Single-residue swaps in a minibinder against a COQ10 START domain protein

Target, a coenzyme Q-binding COQ10 START domain protein from Micrococcaceae: MAHIEETIEVGVVPEVAYEHWTRYDAFPEFLEGVVSVTRVDDSTTHWVVESHGEQREFDTHVIERRPGELIHWRSDGALGGEGTMLFEPVQSRSSAFRKVLHGATGEQDEVDPAETHTRITVRMAWEDKTAAERFGATFGTDSRKLKKDLRNFRKYIEKRRADAA

Starting binder, 87 residues: SRAAEEAMEKFLGALDFGIRQLEQLQKDQETGLLANDIVKKQAREILEMARKAFRKVVKRHPNPDFARRAEARVAKMHDLVVAILNN

Predicted structure:
Amino acid sequence: MAHIEETIEVGVVPEVAYEHWTRYDAFPEFLEGVVSVTRVDDSTTHWVVESHGEQREFDTHVIERRPGELIHWRSDGALGGEGTMLFEPVQSRSSAFRKVLHGATGEQDEVDPAETHTRITVRMAWEDKTAAERFGATFGTDSRKLKKDLRNFRKYIEKRRADAA
Amino acid sequence: SRAAEEAMEKFLGALDFGIRQLEQLQKDQETGLLANDIVKKQAREILEMARKAFRKVVKRHPNPDFARRAEARVAKMHDLVVAILNN
């Protein structure tokens, strides 16, 4: 069974990061090779992906979700597998330094801060490594593609946060 | 006094923590864990805070040895930030 894990930090709070991973119509904007993702029901999405000029289709079922914390899913069809996306709050390093510096100097409170970021960890596992390699254009099928997709997501979401400021 | 000496050592420890944060930001830049512009922004913020605090604390505790030790730490922070900004 193939197993990969990738981690990235994004400059938004976990609730915002999580929310964007429930907006399936936006997935083609940052997941390379994804043609469409459409909602079938409350827990099921239908994916159309393209790799090497060929389109492939499969369904994904959400097994568990905890808003702002976790999404766990399973994929049907030839790409049989499962994945987990974890969202963890992390303090920016400048905010961490500000707190330590405040404690050492007795300055007035600078506890307003924060820049709380999100560490996103994605773990994927497939029942058939060969099928996963043939689906290599879809989200999470190999470690390099997964890292690239997460970096594209970061660009996508941080651009929207900067525009809203 | 003992209280003043403890305050000075606590400040030096805070600057040491700041150095470690900058060293980790350098690693975050190298591995791609954080976006490059975010790394640079945080590095600038850390150095700015350290410089402001250094000036206040050295004036509050006029001790040449302490000032020299704190200045060396801020200089190291400066060098780390320059390296980050040039990457």
């Amino acid at each position: 069974m193939a197993h990969i894990e990738e981690t990235i930090e994004v400059g938004v709070v976990p609730e915002v990061a999580y929310e964007h991973w429930t907006r399936y119509d936006a997935f083609p904007e940052f997941l390379e090779g994804v043609v469409s993702v459409t909602r079938v029901d409350d827990s099921t999405t239908h994916w159309v992906v393209e790799s090497h000029g060929e389109q492939r289709e499969f369904d994904t079922h959400v097994i568990e979700r905890r808003p702002g914390e976790l999404i766990h899913w399973r994929s049907d069809g030839a790409l049989g597998g499962e994945g987990t996306m974890l969202f963890e709050p992390v303090q920016s390093r400048s905010s961490a330094f500000r707190k330590v510096l405040h404690g050492a100097t007795g300055e007035q409170d600078e506890v307003d801060p924060a820049e709380t970021h999100t560490r996103i960890t994605v773990r994927m596992a497939w029942e058939d490594k060969t099928a996963a390699e043939r689906f290599g254009a879809t989200f999470g099928t190999d470690s390099r593609k997964l890292k690239k997709d997460l970096r594209n997501f970061r660009k996508y979401i941080e651009k929207r946060r900067a525009d809203a400021a | 006094s003992r209280a003043a000496e403890e305050a000075m050592e606590k400040f030096l420890g805070a600057l040491d923590f700041g150095i470690r944060q900058l060293e980790q930001l350098q690693k975050d830049q190298e591995t791609g864990l954080l976006a490059n512009d975010i790394v640079k922004k945080q590095a600038r913020e850390i150095l700015e805070m350290a410089r402001k605090a250094f000036r206040k604390v050295v004036k509050r505790h006029p001790n040449p040895d302490f000032a020299r030790r704190a200045e060396a730490r801020v200089a190291k922070m400066h060098d780390l930030v320059v390296a980050i900004l040039n990457n």

The site combines a helical stretch of the target, from R93 to T105, with strand residues T7 to E9 and another helix bearing R151, R154 and E158. The binder's first two helices flank the helical stretch, and the loop between them reaches the strand and R154. Every structure and effect reported here is computed, not measured. Each mutant is compared with the baseline, the best design up to that point.

The predicted consequence of A35V is weaker binding. Binder A35 sits in the loop against target R154, and valine also reaches target E158. Binder I38 gains contact with E158, but L33 loses its backbone hydrogen bond to target E9 and Q42 leaves target S92. The branched side chain may nudge the loop out of register. Alanine stays.

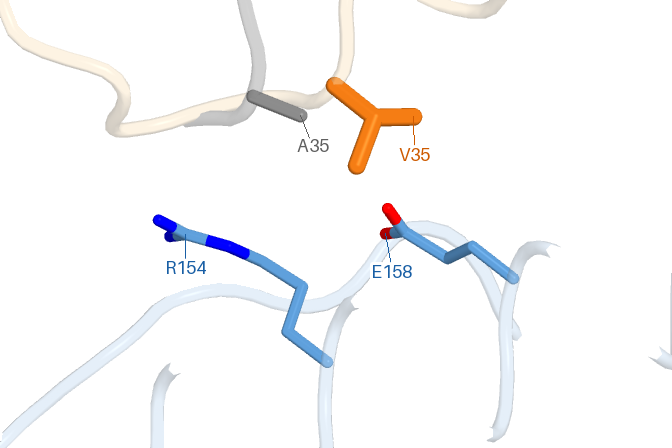
A35V beside target R154 and E158, with the old side chain gray, the new one orange and target residues blue. Here and below, any dashes link polar atoms that lie close in one sampled model; the discussion ignores those that don't recur across predictions.

Mutant R60F shows no appreciable change in computed affinity. In binder helix 2, arginine hydrogen-bonds to the backbone of target T105 and forms a salt bridge with target E107. Phenylalanine makes no lasting contact, so those bonds appear dispensable. The baseline is unchanged.

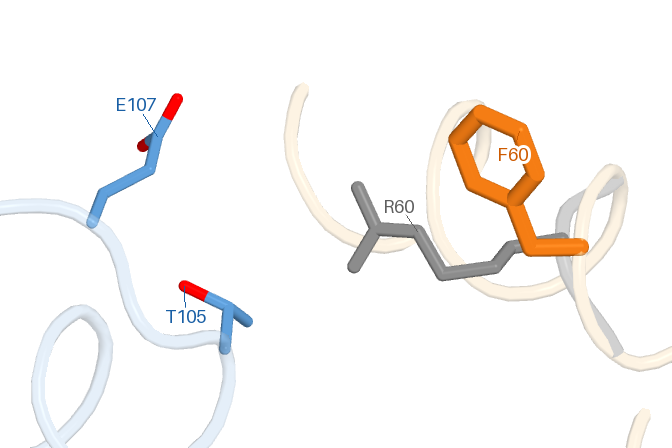
R60F with target T105 and E107.

For A35S, the predicted effect on binding is favorable. Serine keeps the contact with target R154 and adds a hydrogen bond to target E158. Its hydroxyl probably suits the neighboring carboxylate better than valine's methyl groups, while adding little bulk. A35S enters the baseline.

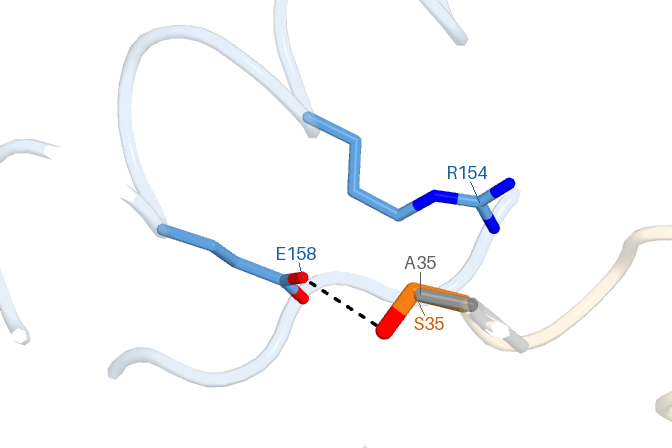
A35S with target R154 and E158.

M49Y seems not to matter for modelled binding. Methionine in binder helix 2 lies against target S94, F97 and R98. Tyrosine meets the same residues and finds no hydrogen-bond partner on the target. It is not kept.

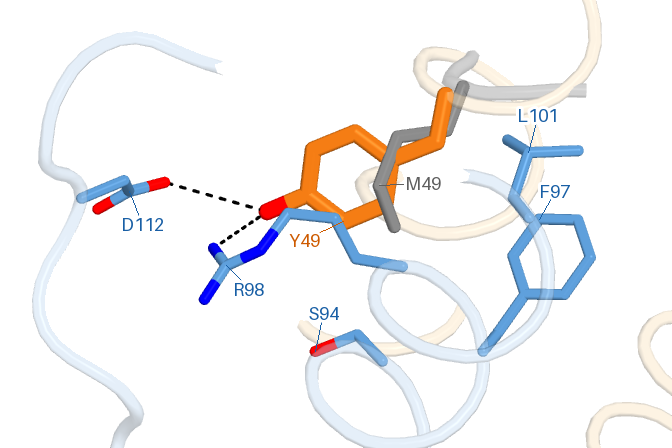
M49Y with target S94, F97, R98, L101 and D112.

Per the model, L34M probably enhances recognition of the target. Both side chains at this binder loop position rest against target E9, and the only new contact is a distant one, between binder K56 and target E107. Flexible methionine may fit more easily, but the contacts do not explain the gain. L34M joins A35S in the baseline.

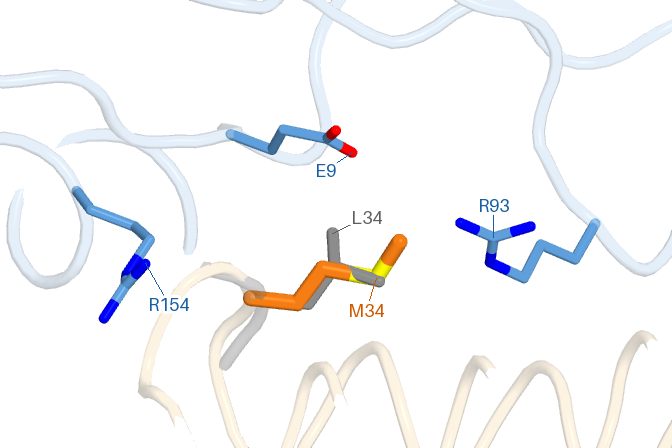
L34M with target E9, R93 and R154.

The expected consequence of T31I is preserved binding. At the end of binder helix 1, this position hydrogen-bonds to target R151 through its backbone, which isoleucine does too. Binder S35 loses its packing against target R154 without evident cost. Threonine remains.

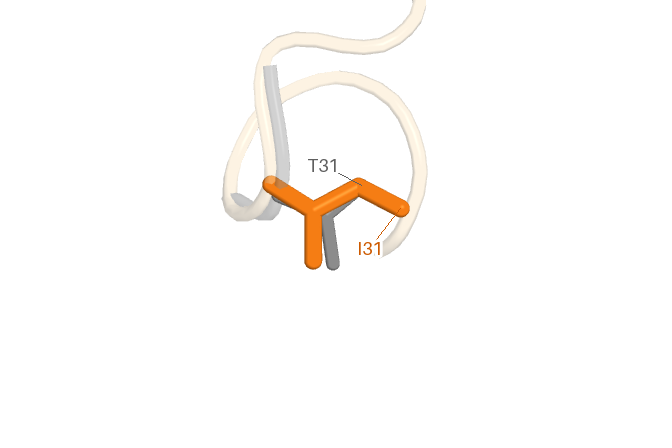
T31I, with no target residue near enough to be drawn.

Mutant I46F has about the same predicted affinity as the baseline. In binder helix 2, both isoleucine and phenylalanine contact target R93, S94 and F97. The patch apparently accommodates a ring without rewarding it, and the swap is dropped.

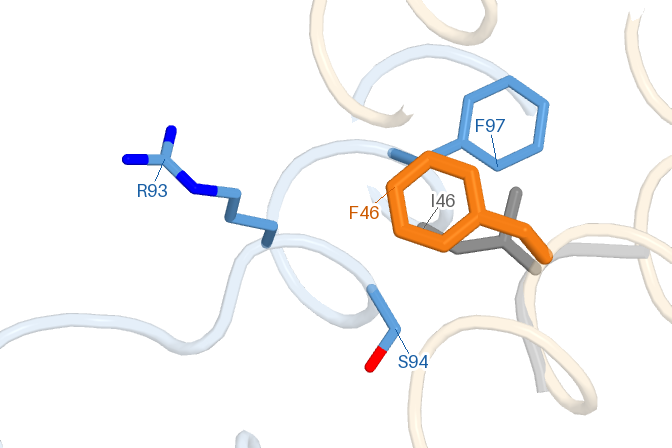
I46F with target R93, S94 and F97.

The computed effect of Q42T on binding is neutral. Glutamine in binder helix 2 touches target S92 and S94 and hydrogen-bonds to the backbone of R93 and S94. The shorter threonine only rests against R93 and S94. Binder Q21 gains packing with R93, while S35 loses its packing with target R154 and K56 with target E107. Glutamine is retained, although its hydrogen bonds look replaceable.

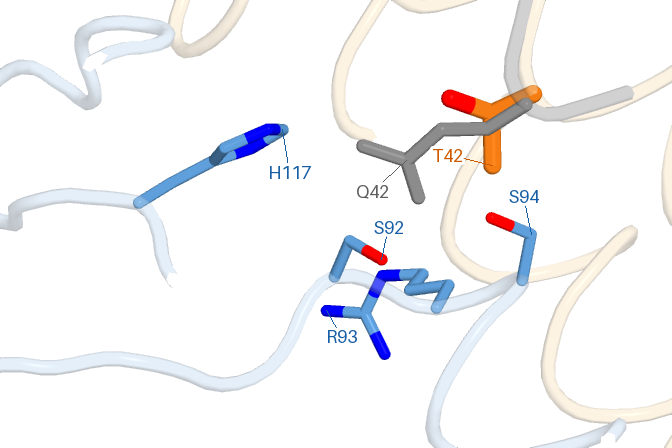
Q42T with target S92, R93, S94 and H117.

M49F appears to make little difference to predicted binding. Like methionine and tyrosine, phenylalanine covers target S94, F97 and R98, suggesting that any of these large side chains will serve. The baseline keeps methionine.

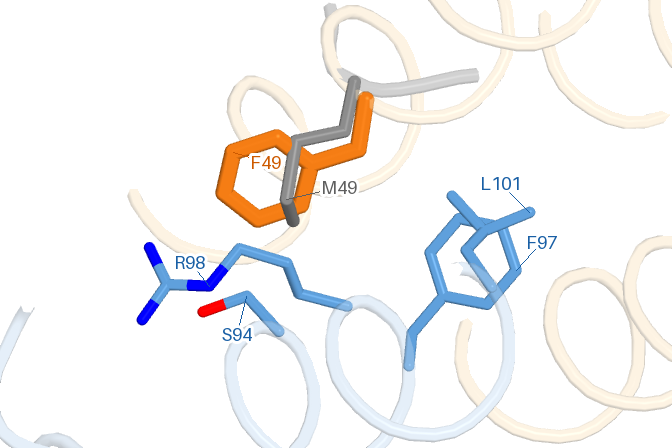
M49F with target S94, F97, R98 and L101.

In the model, Q21N probably leaves recognition intact. Glutamine in binder helix 1 hydrogen-bonds to target R93. The shorter asparagine bonds to that residue's backbone and nestles against it, so either amide finds a partner. The swap is not adopted.

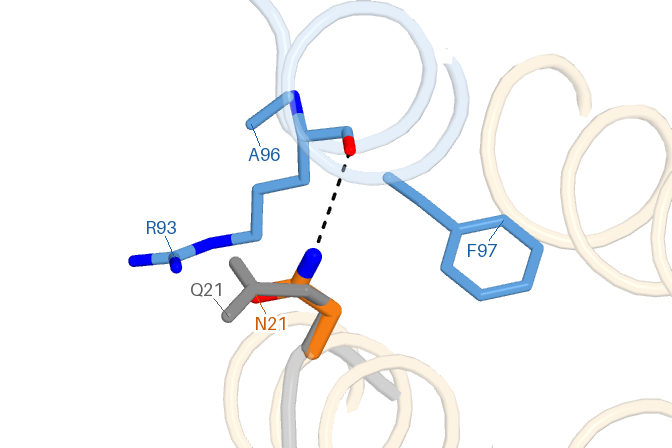
Q21N with target R93, A96 and F97.

L33K is predicted to weaken binding. This binder loop leucine lies across target T7, I8 and E9, while its backbone hydrogen-bonds to target E9 and R154. Lysine keeps the backbone bonds and the E9 contact but lets go of T7 and I8. Binder M34 also loses E9, and the salt bridge from binder K41 to target E115 disappears. A slender, charged chain probably covers the strand poorly. Leucine stays.

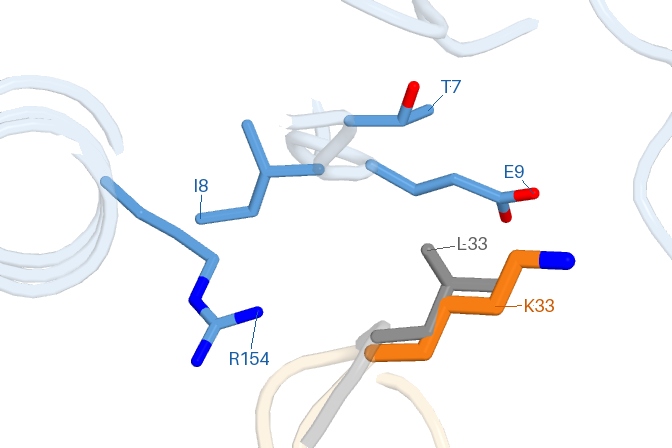
L33K with target T7, I8, E9 and R154.

Mutant L33Y shows a gain in computed affinity. Tyrosine preserves leucine's backbone bonds and its coverage of target T7, I8 and E9, and adds a hydrogen bond to target R119. The contact between binder K56 and target E107 lapses. A broad ring may suit the strand surface, though this mutant alone cannot separate ring from hydroxyl. L33Y is carried forward with A35S/L34M.

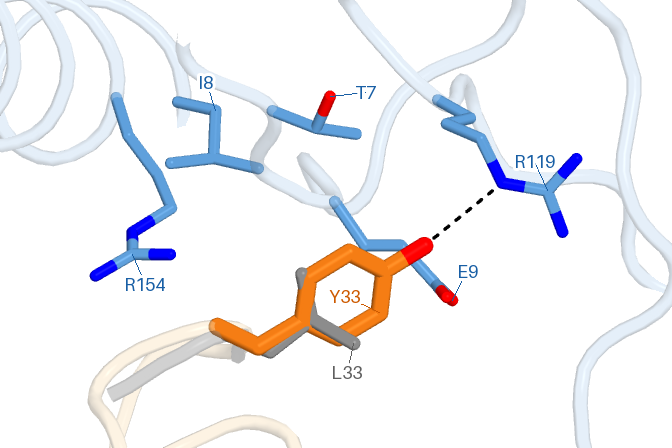
L33Y with target T7, I8, E9, R119 and R154.

For R60I, the prediction is neutral. Isoleucine gives up arginine's bonds to target T105 and E107 and makes no persistent contact of its own. Binder V57 loses touch with T105, and Y33 gains a hydrogen bond to target E9. As with R60F, this end of helix 2 seems undemanding. Arginine remains.

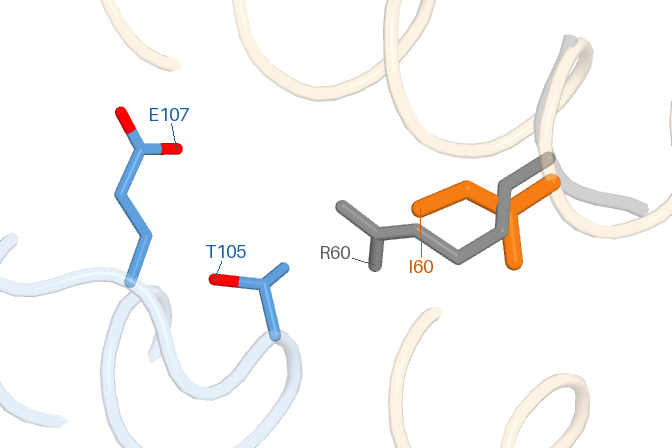
R60I with target T105 and E107.

K56R seems to have little bearing on modelled binding. Lysine in binder helix 2 only grazes target E107, whereas arginine forms a salt bridge with it. Such a pair at the interface edge may scarcely repay the water it displaces. The baseline is unchanged.

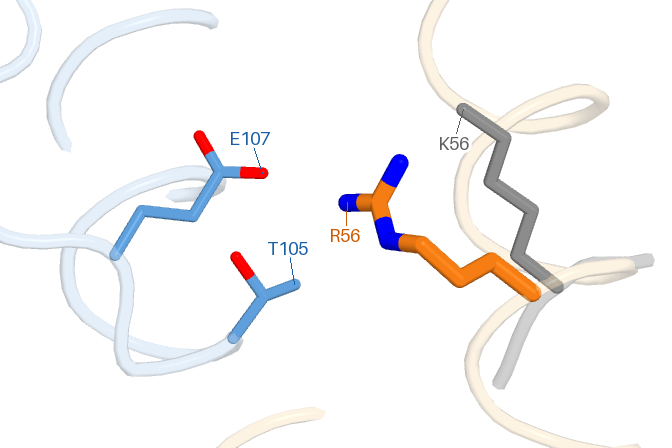
K56R with target T105 and E107.

According to the model, G32D probably leaves recognition much as it is. The binder loop glycine hydrogen-bonds to target R154 through its backbone. Aspartate keeps that bond, leans on target R151 and forms salt bridges with both arginines. However, binder T31 loses its backbone bond to R151 and V57 leaves target T105, so gains and losses may cancel. Glycine is kept.

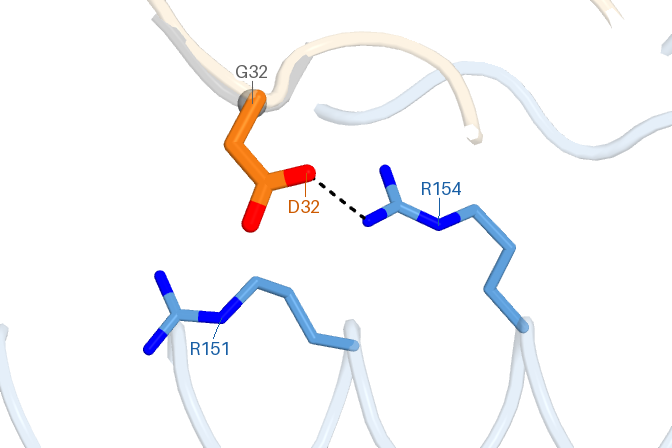
G32D with target R151 and R154.

The predicted consequence of Y33F is preserved binding. Removing the hydroxyl eliminates the hydrogen bond to target R119, while the backbone bonds and the coverage of target T7, I8 and E9 persist. The advantage of tyrosine over leucine therefore probably comes from the ring. Tyrosine stays in the baseline.

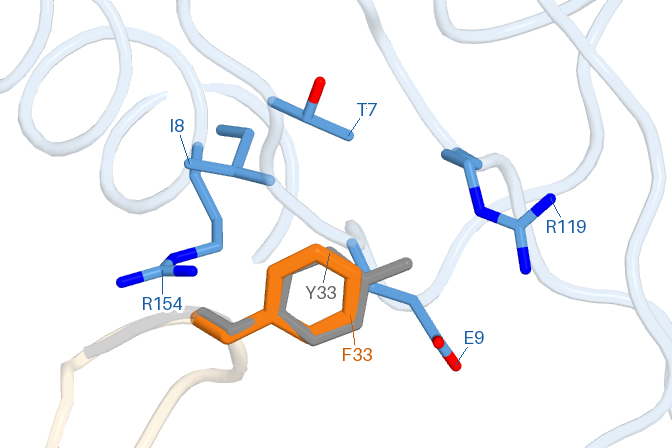
Y33F with target T7, I8, E9, R119 and R154.

Mutant I38E shows no clear change in computed affinity. Isoleucine in binder helix 2 just brushes target H117 and E158. Glutamate settles against H117 and forms a salt bridge with target R161, but also approaches the negative charge of target E115. Attraction and repulsion may offset each other, and the swap is not kept.

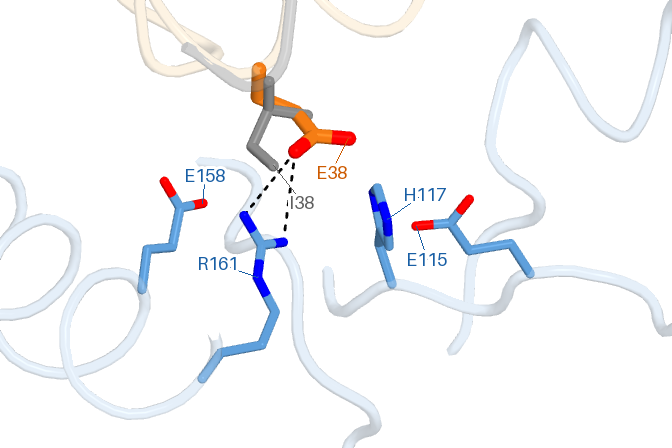
I38E with target E115, H117, E158 and R161.

For S35E, the predicted effect on binding is strongly unfavorable. Glutamate still contacts target R154, but replaces serine's hydrogen bond to target E158 with a close approach of like charges. A new hydrogen bond from binder Y33 to target E9 does not compensate. Repulsion is the likely cause, perhaps compounded by bulk, since valine also fares poorly here. Serine remains.

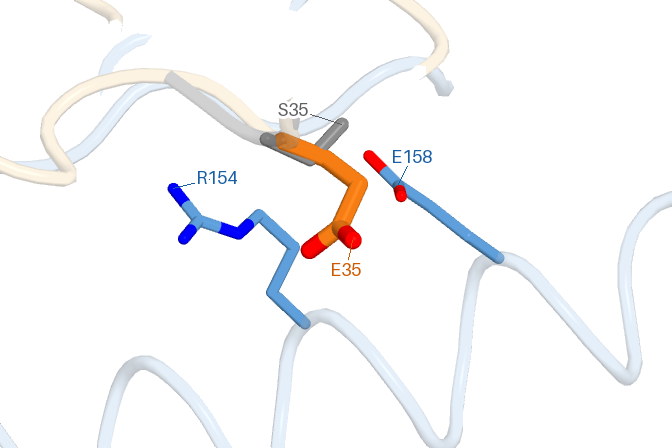
S35E with target R154 and E158.

The best design overall is L33Y/L34M/A35S. Its predicted binding is far better than that of the starting binder, and its interface is modelled with confidence.

Final binder: SRAAEEAMEKFLGALDFGIRQLEQLQKDQETGYMSNDIVKKQAREILEMARKAFRKVVKRHPNPDFARRAEARVAKMHDLVVAILNN

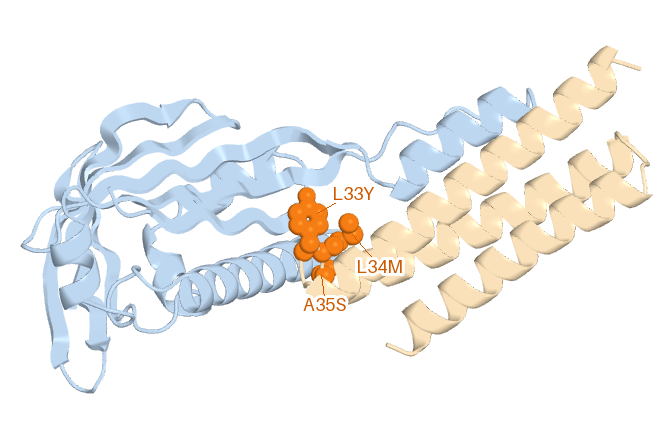
The final complex, with the target pale blue, the binder pale orange and side chains that differ from the start as orange spheres.

The predictions favor attention to the binder loop, where all the gains arise. Position 33 does best with an aromatic ring over target T7, I8 and E9, with its backbone bonded to E9 and R154. Methionine is preferred to leucine at 34, for reasons the contacts leave open. Position 35 favors a small hydrogen-bond donor, serine, facing target E158. The choices to avoid are lysine at 33, valine at 35 and, above all, glutamate at 35.

The rest of the modelled interface rests on the helices. Binder F11, A14, F17, I46, M49, A50, A53 and M77 form a nonpolar surface around target F97 and L101, while Q21, Q24, L25 and D28 surround target R93. Of these, only 21, 46 and 49 are varied, accepting a shorter amide at 21 and aromatic rings at the other two without predicted benefit. Adding salt bridges at binder 32, 38 or 56, or removing the one at 60, makes little computed difference, so the predictions favor a well-fitted loop over extra charge pairs.